# Mutating a nanobody against Caulobacter VapC

The target was the ribonuclease VapC from Caulobacter: MVVDSSAIYAIIAGEPEREQLSDVLDAASRAWVSAATLTECVVVMLGKKTPGDPVAILERFIRIYRLKVVPVDEAQWRLAAEALSRFGKGRHPARLNYGDSFSYALARSLDAPLLFKGDDFAHTDIRPAL

The starting binder was a nanobody (VHH): QVQLQESGGGLVQPGGSLRLSCAASGDIDLIIVVGWYRQSPGKQRELVATINIFGDTEHVYSVKGRFTISRENAKNAWYLQMNSLKPEDTGVYYCHALDLRPRSSWGQGTQVTVSS

Folding the sequences together gives this model.
């Protein structure tokens, strides 16, 4: 499965959905995250003035859940651009944003379900992991 | 696993104030949420307030505006400021910590008694 920043955030922030998201992620035989998704998480954490180093927090998360970090390649770039054209904010009920497009692209490139929280992917063609 | 110790409980008159403290020690790793819970005699333990790693707080309706959860920056300590105390606030107050794995840890509790 691929993990979106919305699921990472929900787990780290201790949101009500954290237990279900954590259980599904921990049970996964293979879990991937886009390098771009991790950078998005850093931006969020810096905006929240989270105590400690955002990179250290994410490295701990990656280790606990055994995430594989995947670089963004040309195929993913094209899939992300297509997703923004089809499902982008102001174009579709899904309202995919810039950060969402990389989680979407990785999930499509691996033909894998996506773990997310909220409605941003609900009206897309992505398979939900939860 | 983290170990939690509460302090600051006691006897106080209605309308008074108390500040509870929770100190973490031991295997202090990524604590993501700290909560205060209370247990009144003959009742179940209930949530009072939470604070997460981002500093976001939530308070139950019955204490909103009177109680404030906070975190001391750069330390493993959390507080519950309790103002305008009422007899119904009487109970044992517990600190609870959740880490990233997730693992949950409870303190031993501190008694708060509000009586005229």
């Amino acid at each position: 499965m691929v993990v979106d920043s919305s699921a990472i955030y929900a787990i780290i922030a201790g949101e009500p959905e954290r237990e279900q998201l954590s259980d599904v992620l921990d049970a996964a035989s293979r879990a991937w995250v886009s390098a771009a998704t991790l950078t998005e998480c850093v931006v969020v954490m810096l905006g929240k003035k989270t105590p400690g180093d955002p990179v250290a927090i994410l490295e701990r998360f990656i280790r606990i859940y055994r995430l594989k970090v995947v670089p963004v390649d040309e195929a993913q770039w094209r899939l992300a651009a297509e997703a923004l054209s089809r499902f982008g904010k102001g174009r579709h009920p899904a309202r995919l944003n810039y950060g969402d497009s990389f989680s979407y692209a990785l999930a499509r490139s691996l033909d894998a379900p996506l773990l997310f929280k909220g409605d941003d992917f609900a009206h897309t063609d992505i398979r939900p992991a939860l | 696993q983290v170990q939690l110790q509460e302090s600051g409980g006691g006897l106080v008159q209605p309308g008074g104030s108390l500040r509870l403290s929770c100190a973490a020690s031991g295997d202090i790793d990524l604590i993501i949420v700290v909560g205060w819970y209370r247990q009144s005699p003959g009742k179940q333990r209930e949530l009072v307030a939470t604070i997460n790693i981002f500093g976001d707080t939530e308070h139950v309706y019955s204490v909103k505006g009177r109680f404030t959860i906070s975190r001391e920056n750069a330390k493993n300590a959390w507080y519950l400021q309790m103002n305008s105390l009422k007899p119904e606030d009487t109970g044992v107050y517990y600190c609870h910590a959740l880490d990233l794995r997730p693992r949950s840890s409870w303190g031993q509790g501190t008694q708060v008694t509000v009586s005229s």

Residues are numbered sequentially along each chain, not by an antibody scheme. All structures were computer models, and the effects on binding were predicted from them rather than measured.

The nanobody's three binding loops met a site built from helices and loops. CDR1 lay against target Ile12, Gly14, Ile57 and Arg60. CDR2 set Phe54 among target Tyr9, Ile12, Ala13 and Met45, and paired Asp56 with target Lys48. CDR3 rested Leu98 on target Arg18, and Leu100 on target Ile12, Arg60, Phe61 and Ile64. Each round mutated the running best, initially this design.

## The hydrophobic surface around target Ile12

Under L100A, predicted affinity fell sharply. Alanine kept the backbone hydrogen bond to target Tyr65 but lost leucine's packing against Ile12, Arg60, Phe61 and Ile64. Binder Asp29 also lost its salt bridge to target Arg60. A methyl group was probably too small to cover this largely nonpolar patch.

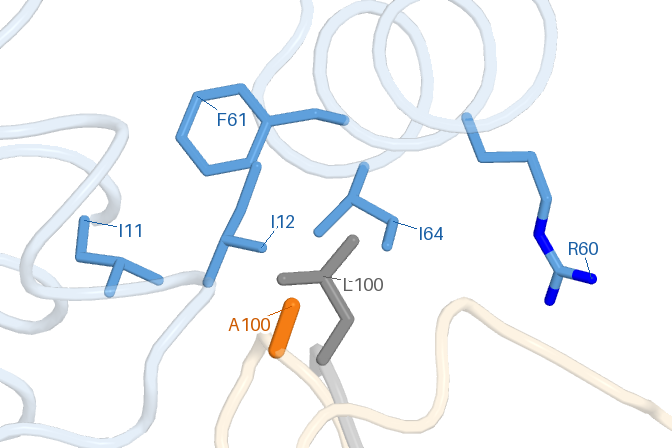
L100A near target Ile12, Phe61 and Ile64, with the old side chain gray, the new one orange and target residues blue. Each close-up shows one of several predicted models, with close polar atoms joined by dashes; only those that persist from model to model count as bonds in the text.

The binder bearing I53S+D56A was predicted to engage VapC less tightly than the running best. Ser53 exchanged packing on target Ile12, Thr50 and Pro51 for a hydrogen bond to the Ile12 backbone, while Ala56 gave up the salt bridge to target Lys48. Binder Asp29 again lost its salt bridge. Any of these losses could have contributed.

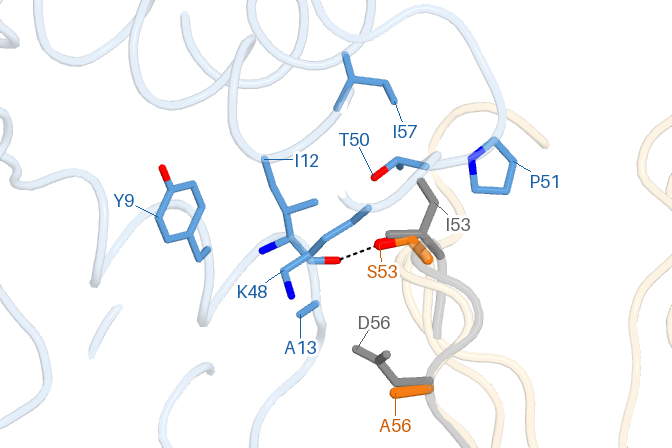
I53S+D56A beside target Ile12, Lys48, Thr50 and Pro51.

## CDR1 and the target's Thr50 loop

Given L30N, the variant was expected to surpass the running best, and it was carried forward. Leucine had leaned on target Ile57 and Arg60, whereas asparagine only grazed Arg60. Elsewhere, some packing disappeared, but binder Phe54 gained contact with target Pro51 and a backbone hydrogen bond to Thr50. The benefit may have come from this resettling, since the local contacts did not explain it.

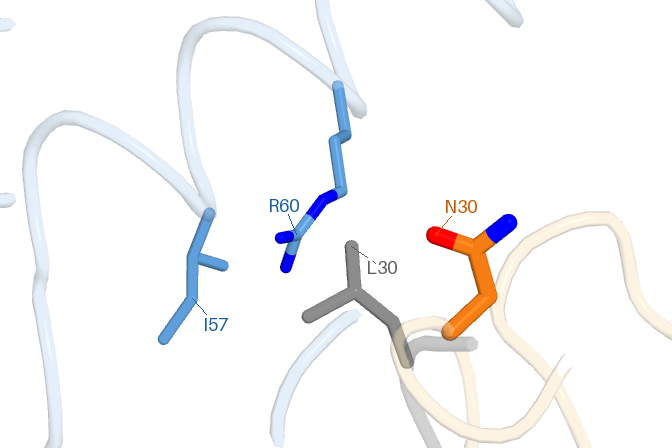
L30N next to target Ile57 and Arg60.

Modelled binding after V33L+G55D was stronger, and both mutations were kept. Leu33 only brushed target Gly14 and Arg18, where valine had packed against Gly14. Asp55 replaced glycine's backbone hydrogen bond to target Thr50 with a side-chain bond and packing, while binder Phe54 lost its bond there. Aspartate suits a hydroxyl partner, but neither mutation was tested alone.

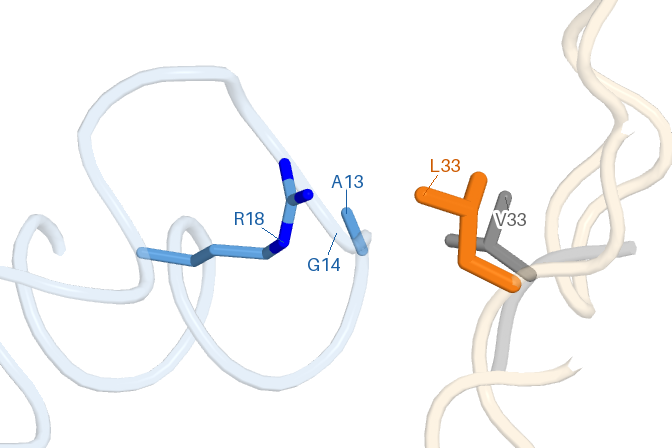
V33L near target Ala13, Gly14 and Arg18.

## Polar edges of the site

With P102Y present, the binder's hold was predicted to loosen. Proline had skimmed target Ser22 and Tyr65; tyrosine packed against target Glu19 and hydrogen-bonded to it. However, binder Arg101 lost its backbone hydrogen bond to target Tyr65, suggesting that accommodating the large ring disturbed the loop.

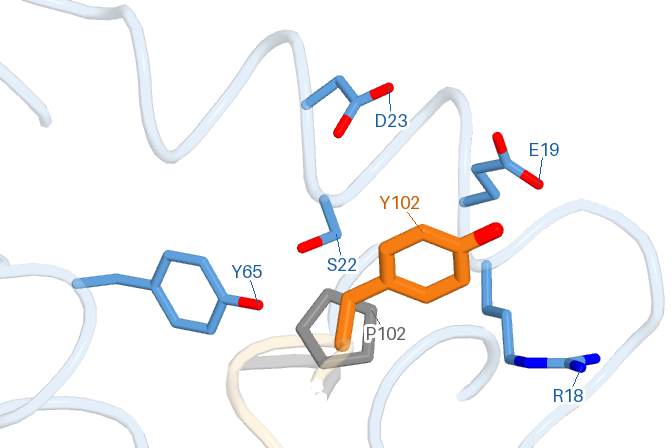
P102Y among target Arg18, Glu19, Ser22 and Tyr65.

As for D29E, predicted binding stayed about level. In the running best, binder Asp29 met target Arg60 through a backbone hydrogen bond, and the longer glutamate formed a salt bridge instead. Surface ion pairs compete with water, which may explain the lack of gain. Aspartate stayed.

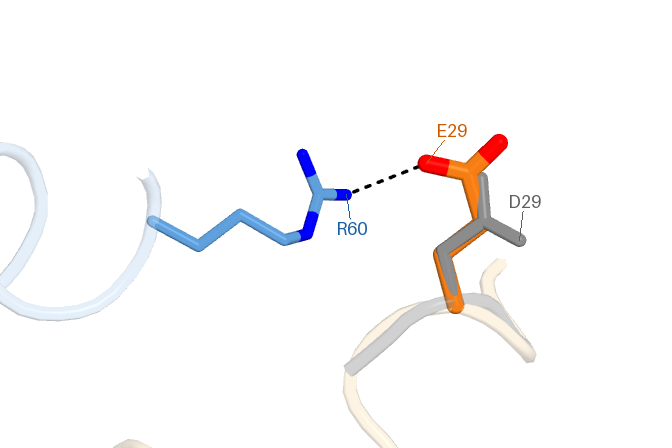
D29E beside target Arg60.

Under N52Q+D56P, computed affinity dropped steeply. Binder Asn52 had hydrogen-bonded to the backbone of target Ala13, and Asp56 had paired with target Lys48. The variant could not be placed reliably on VapC, so its contacts were unknown. A longer amide, a lost charge or proline's backbone restriction could each have been responsible.

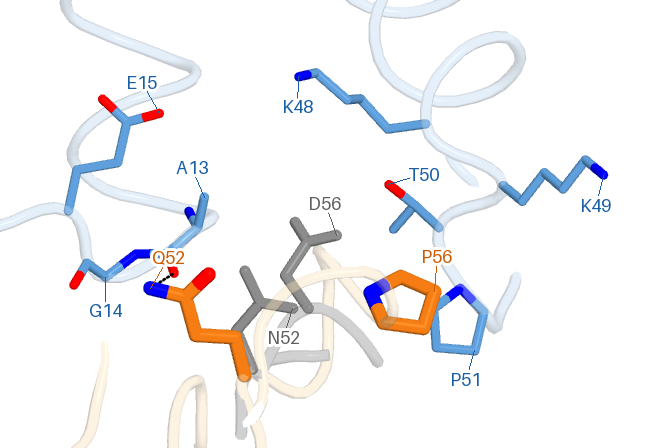
N52Q+D56P with target Ala13, Gly14, Lys48 and Thr50.

## The helices facing CDR3 and CDR1

The binder bearing P102V was predicted to engage VapC more tightly, and it became the running best. Valine packed against target Arg18, Glu19 and Ser22, where proline had made only glancing contact. Binder Arg101 traded its backbone bond to target Tyr65 for a salt bridge with Asp26 and a hydrogen bond to the Ile64 backbone. The compact, branched side chain seemed to fit the helix while letting its neighbour reposition.

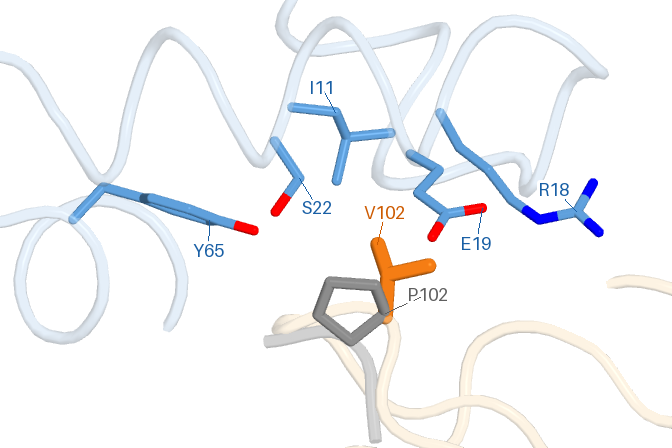
P102V against target Arg18, Glu19 and Ser22.

Given L100M+V102I, the variant was expected roughly to equal the running best, and it was set aside. Met100 touched target Phe61 in place of Ile57, retaining Arg60, Ile64 and the Tyr65 bond. Ile102 held target Arg18 and Glu19 but not Ser22. Similar hydrophobic side chains apparently did similar work.

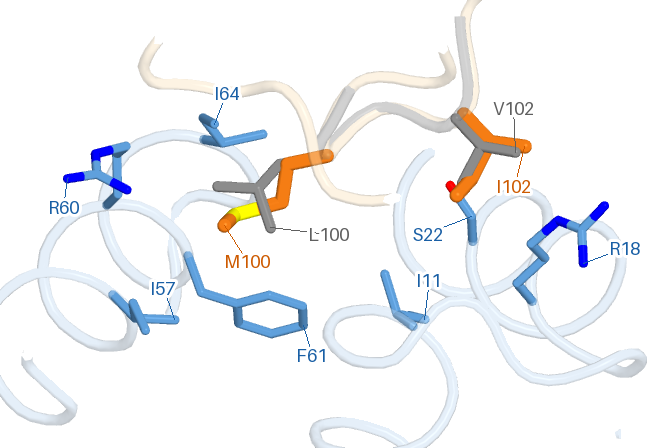
L100M+V102I near target Arg18, Arg60, Phe61 and Ile64.

Predicted binding after L98V+V102G was about the same, so neither was adopted. The shorter Val98 scarcely reached target Arg18, and Gly102 made no lasting contact. Meanwhile, binder Leu33 gained packing on target Gly14, and binder Leu100 on target Phe61. Those gains may have offset the losses, though the contacts left this uncertain.

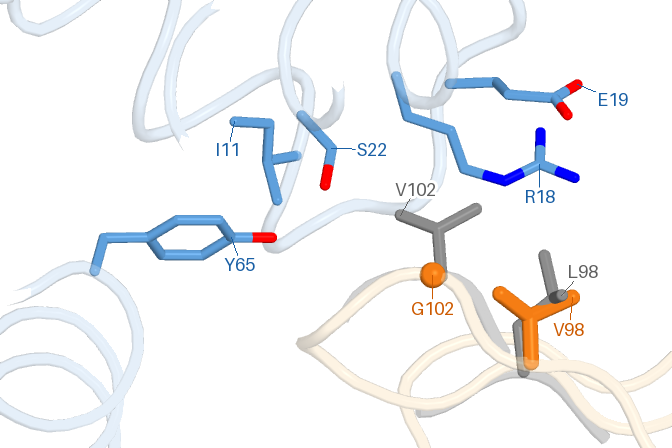
L98V+V102G beside target Arg18, Glu19 and Ser22.

With D29L present, the modelled hold was essentially unchanged, and aspartate again stayed. Leucine lost the packing against target Arg60 but preserved the backbone hydrogen bond. Together with D29E, this suggested that binder position 29 depended little on charge.

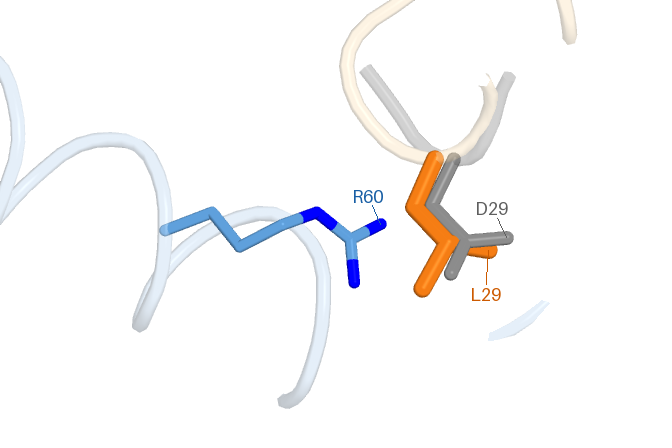
D29L next to target Arg60.

As for L33H+V102Q, predicted binding went down. His33, like leucine, hardly met the target. Gln102 retained target Arg18 and Ser22 but lost Glu19, and binder Arg101 lost its bonds to target Asp26 and Ile64. Disruption of CDR3 was a plausible cause, although a cost from histidine could not be excluded.

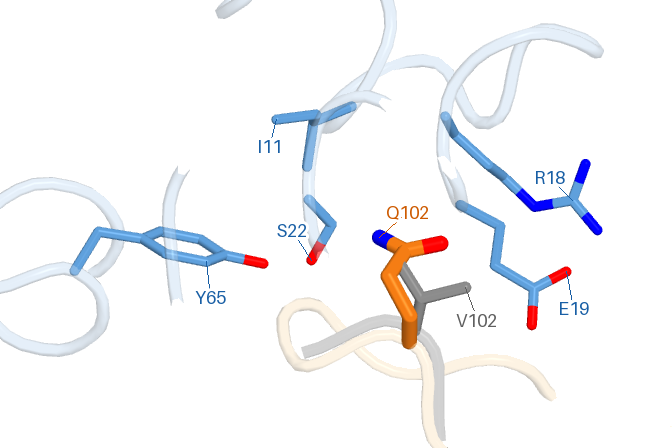
V102Q among target Arg18, Glu19 and Ser22.

## CDR2 and the pocket beside target Met45

Under I53Q+D55L, computed affinity held roughly steady, and the running best stood. Gln53 replaced isoleucine's faint contacts with a hydrogen bond to the backbone of target Ile12. Leu55 still lay against target Thr50 but lost the hydrogen bond, and binder Phe54 gained target Ile57. The changes may have cancelled out.

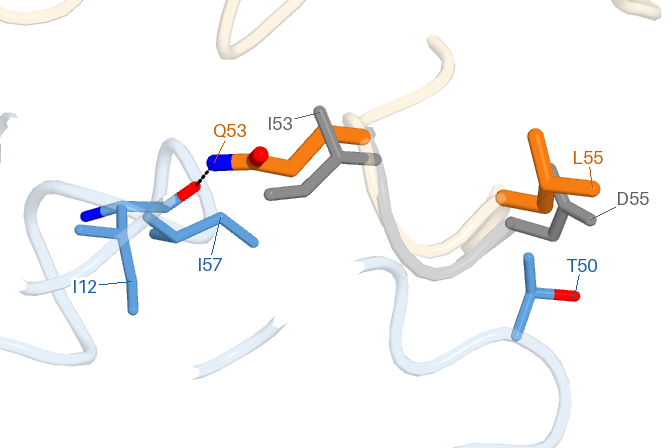
I53Q+D55L near target Ile12, Thr50 and Ile57.

The binder bearing F54W was predicted to engage VapC far less tightly than the running best. Tryptophan gained packing and a hydrogen bond at target Thr50 but lost Tyr9, Met45 and Pro51. Binder Asp55 and Asp56 also let go of target Thr50 and Lys48, respectively. The larger ring probably could not sit in phenylalanine's pocket and displaced its neighbours.

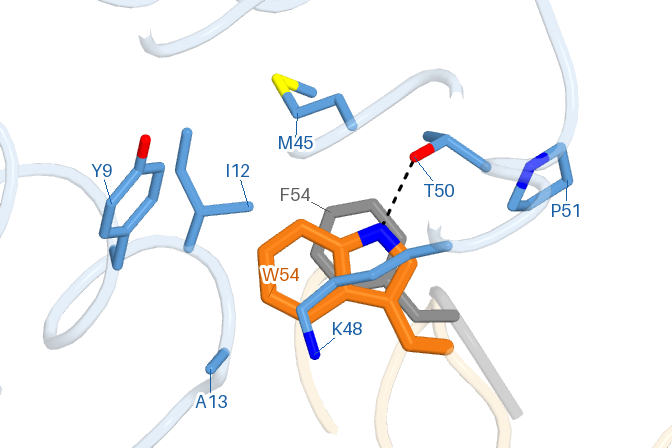
F54W with target Tyr9, Ile12, Met45, Lys48 and Thr50.

## The tip of CDR3

Given R101K, the variant was expected to bind about as well as the running best, which kept arginine. Lysine preserved the salt bridge to target Asp26 and the packing on Ile64, though it lost the Ile64 backbone bond and approached the target's like-charged Arg66. Either long, positive side chain appeared adequate.

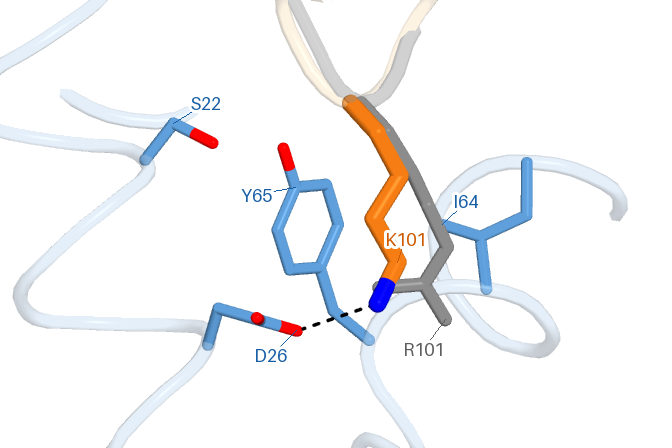
R101K beside target Asp26, Ile64 and Tyr65.

Modelled binding after L100P was much weaker. Proline retained target Ile64 and the backbone bond to Tyr65 but lost Ile57 and Arg60. As with alanine, the likely problem was insufficient reach, perhaps compounded here by a more constrained backbone.

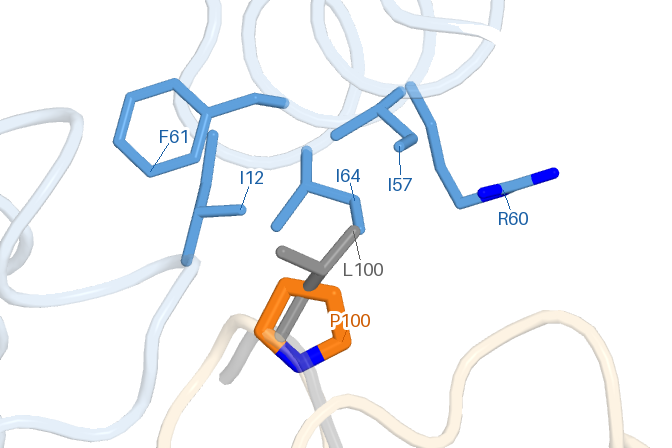
L100P near target Ile57, Arg60, Phe61 and Ile64.

With V102A present, the binder's hold was predicted to slacken. Alanine lost target Arg18 and only grazed Glu19 and Ser22, while binder Asn52 stopped packing on target Ala13. This suggested that valine's packing helped, although glycine's neutral result alongside L98V showed that size alone could not explain this position.

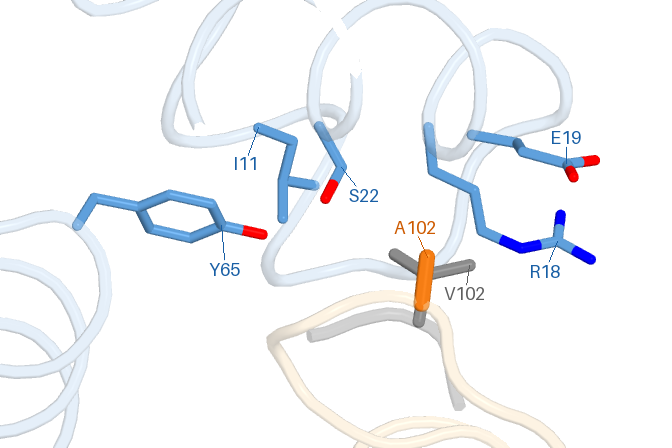
V102A beside target Arg18, Glu19 and Ser22.

## The whole interface

The best design overall carried L30N+V33L+G55D+P102V. Its interface was modelled confidently, and it was predicted to bind far better than the starting nanobody.

Its sequence was: QVQLQESGGGLVQPGGSLRLSCAASGDIDNIILVGWYRQSPGKQRELVATINIFDDTEHVYSVKGRFTISRENAKNAWYLQMNSLKPEDTGVYYCHALDLRVRSSWGQGTQVTVSS

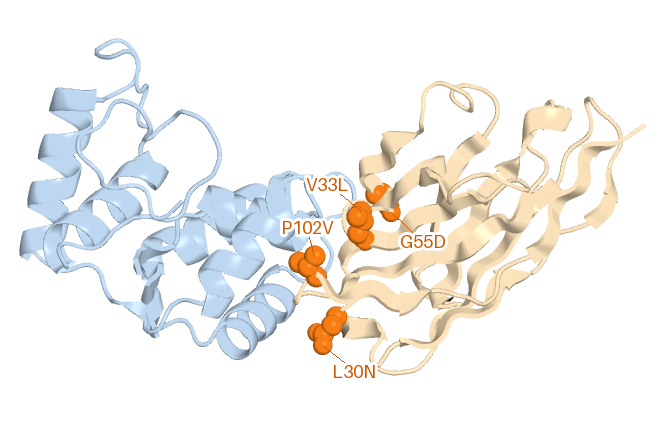
The final complex, with the target pale blue, the binder pale orange and side chains that differ from the start as orange spheres.

The predictions favored two hydrophobic anchors on the binder. Position 54 suited phenylalanine, seated among target Tyr9, Ile12, Ala13 and Met45. Position 100 suited a long nonpolar side chain against target Arg60 and Ile64: leucine, or methionine as tested alongside V102I.

Around these, the favored binder placed Val102 against the target's Arg18 to Ser22 stretch, and a positive residue at 101 opposite target Asp26. It retained Asn52 and Asp56 for target Ala13 and Lys48, though their separate contributions were unresolved. Asparagine was preferred to leucine at binder position 30, Leu33 and Asp55 helped as a pair, and position 29 was permissive.

The predictions argued against alanine or proline at 100, tryptophan at 54, tyrosine or alanine at 102, and the paired mutations that removed Asp56. On this target, a new hydrogen bond was a poor exchange when it came at the expense of an anchor's packing or a neighbour's contacts.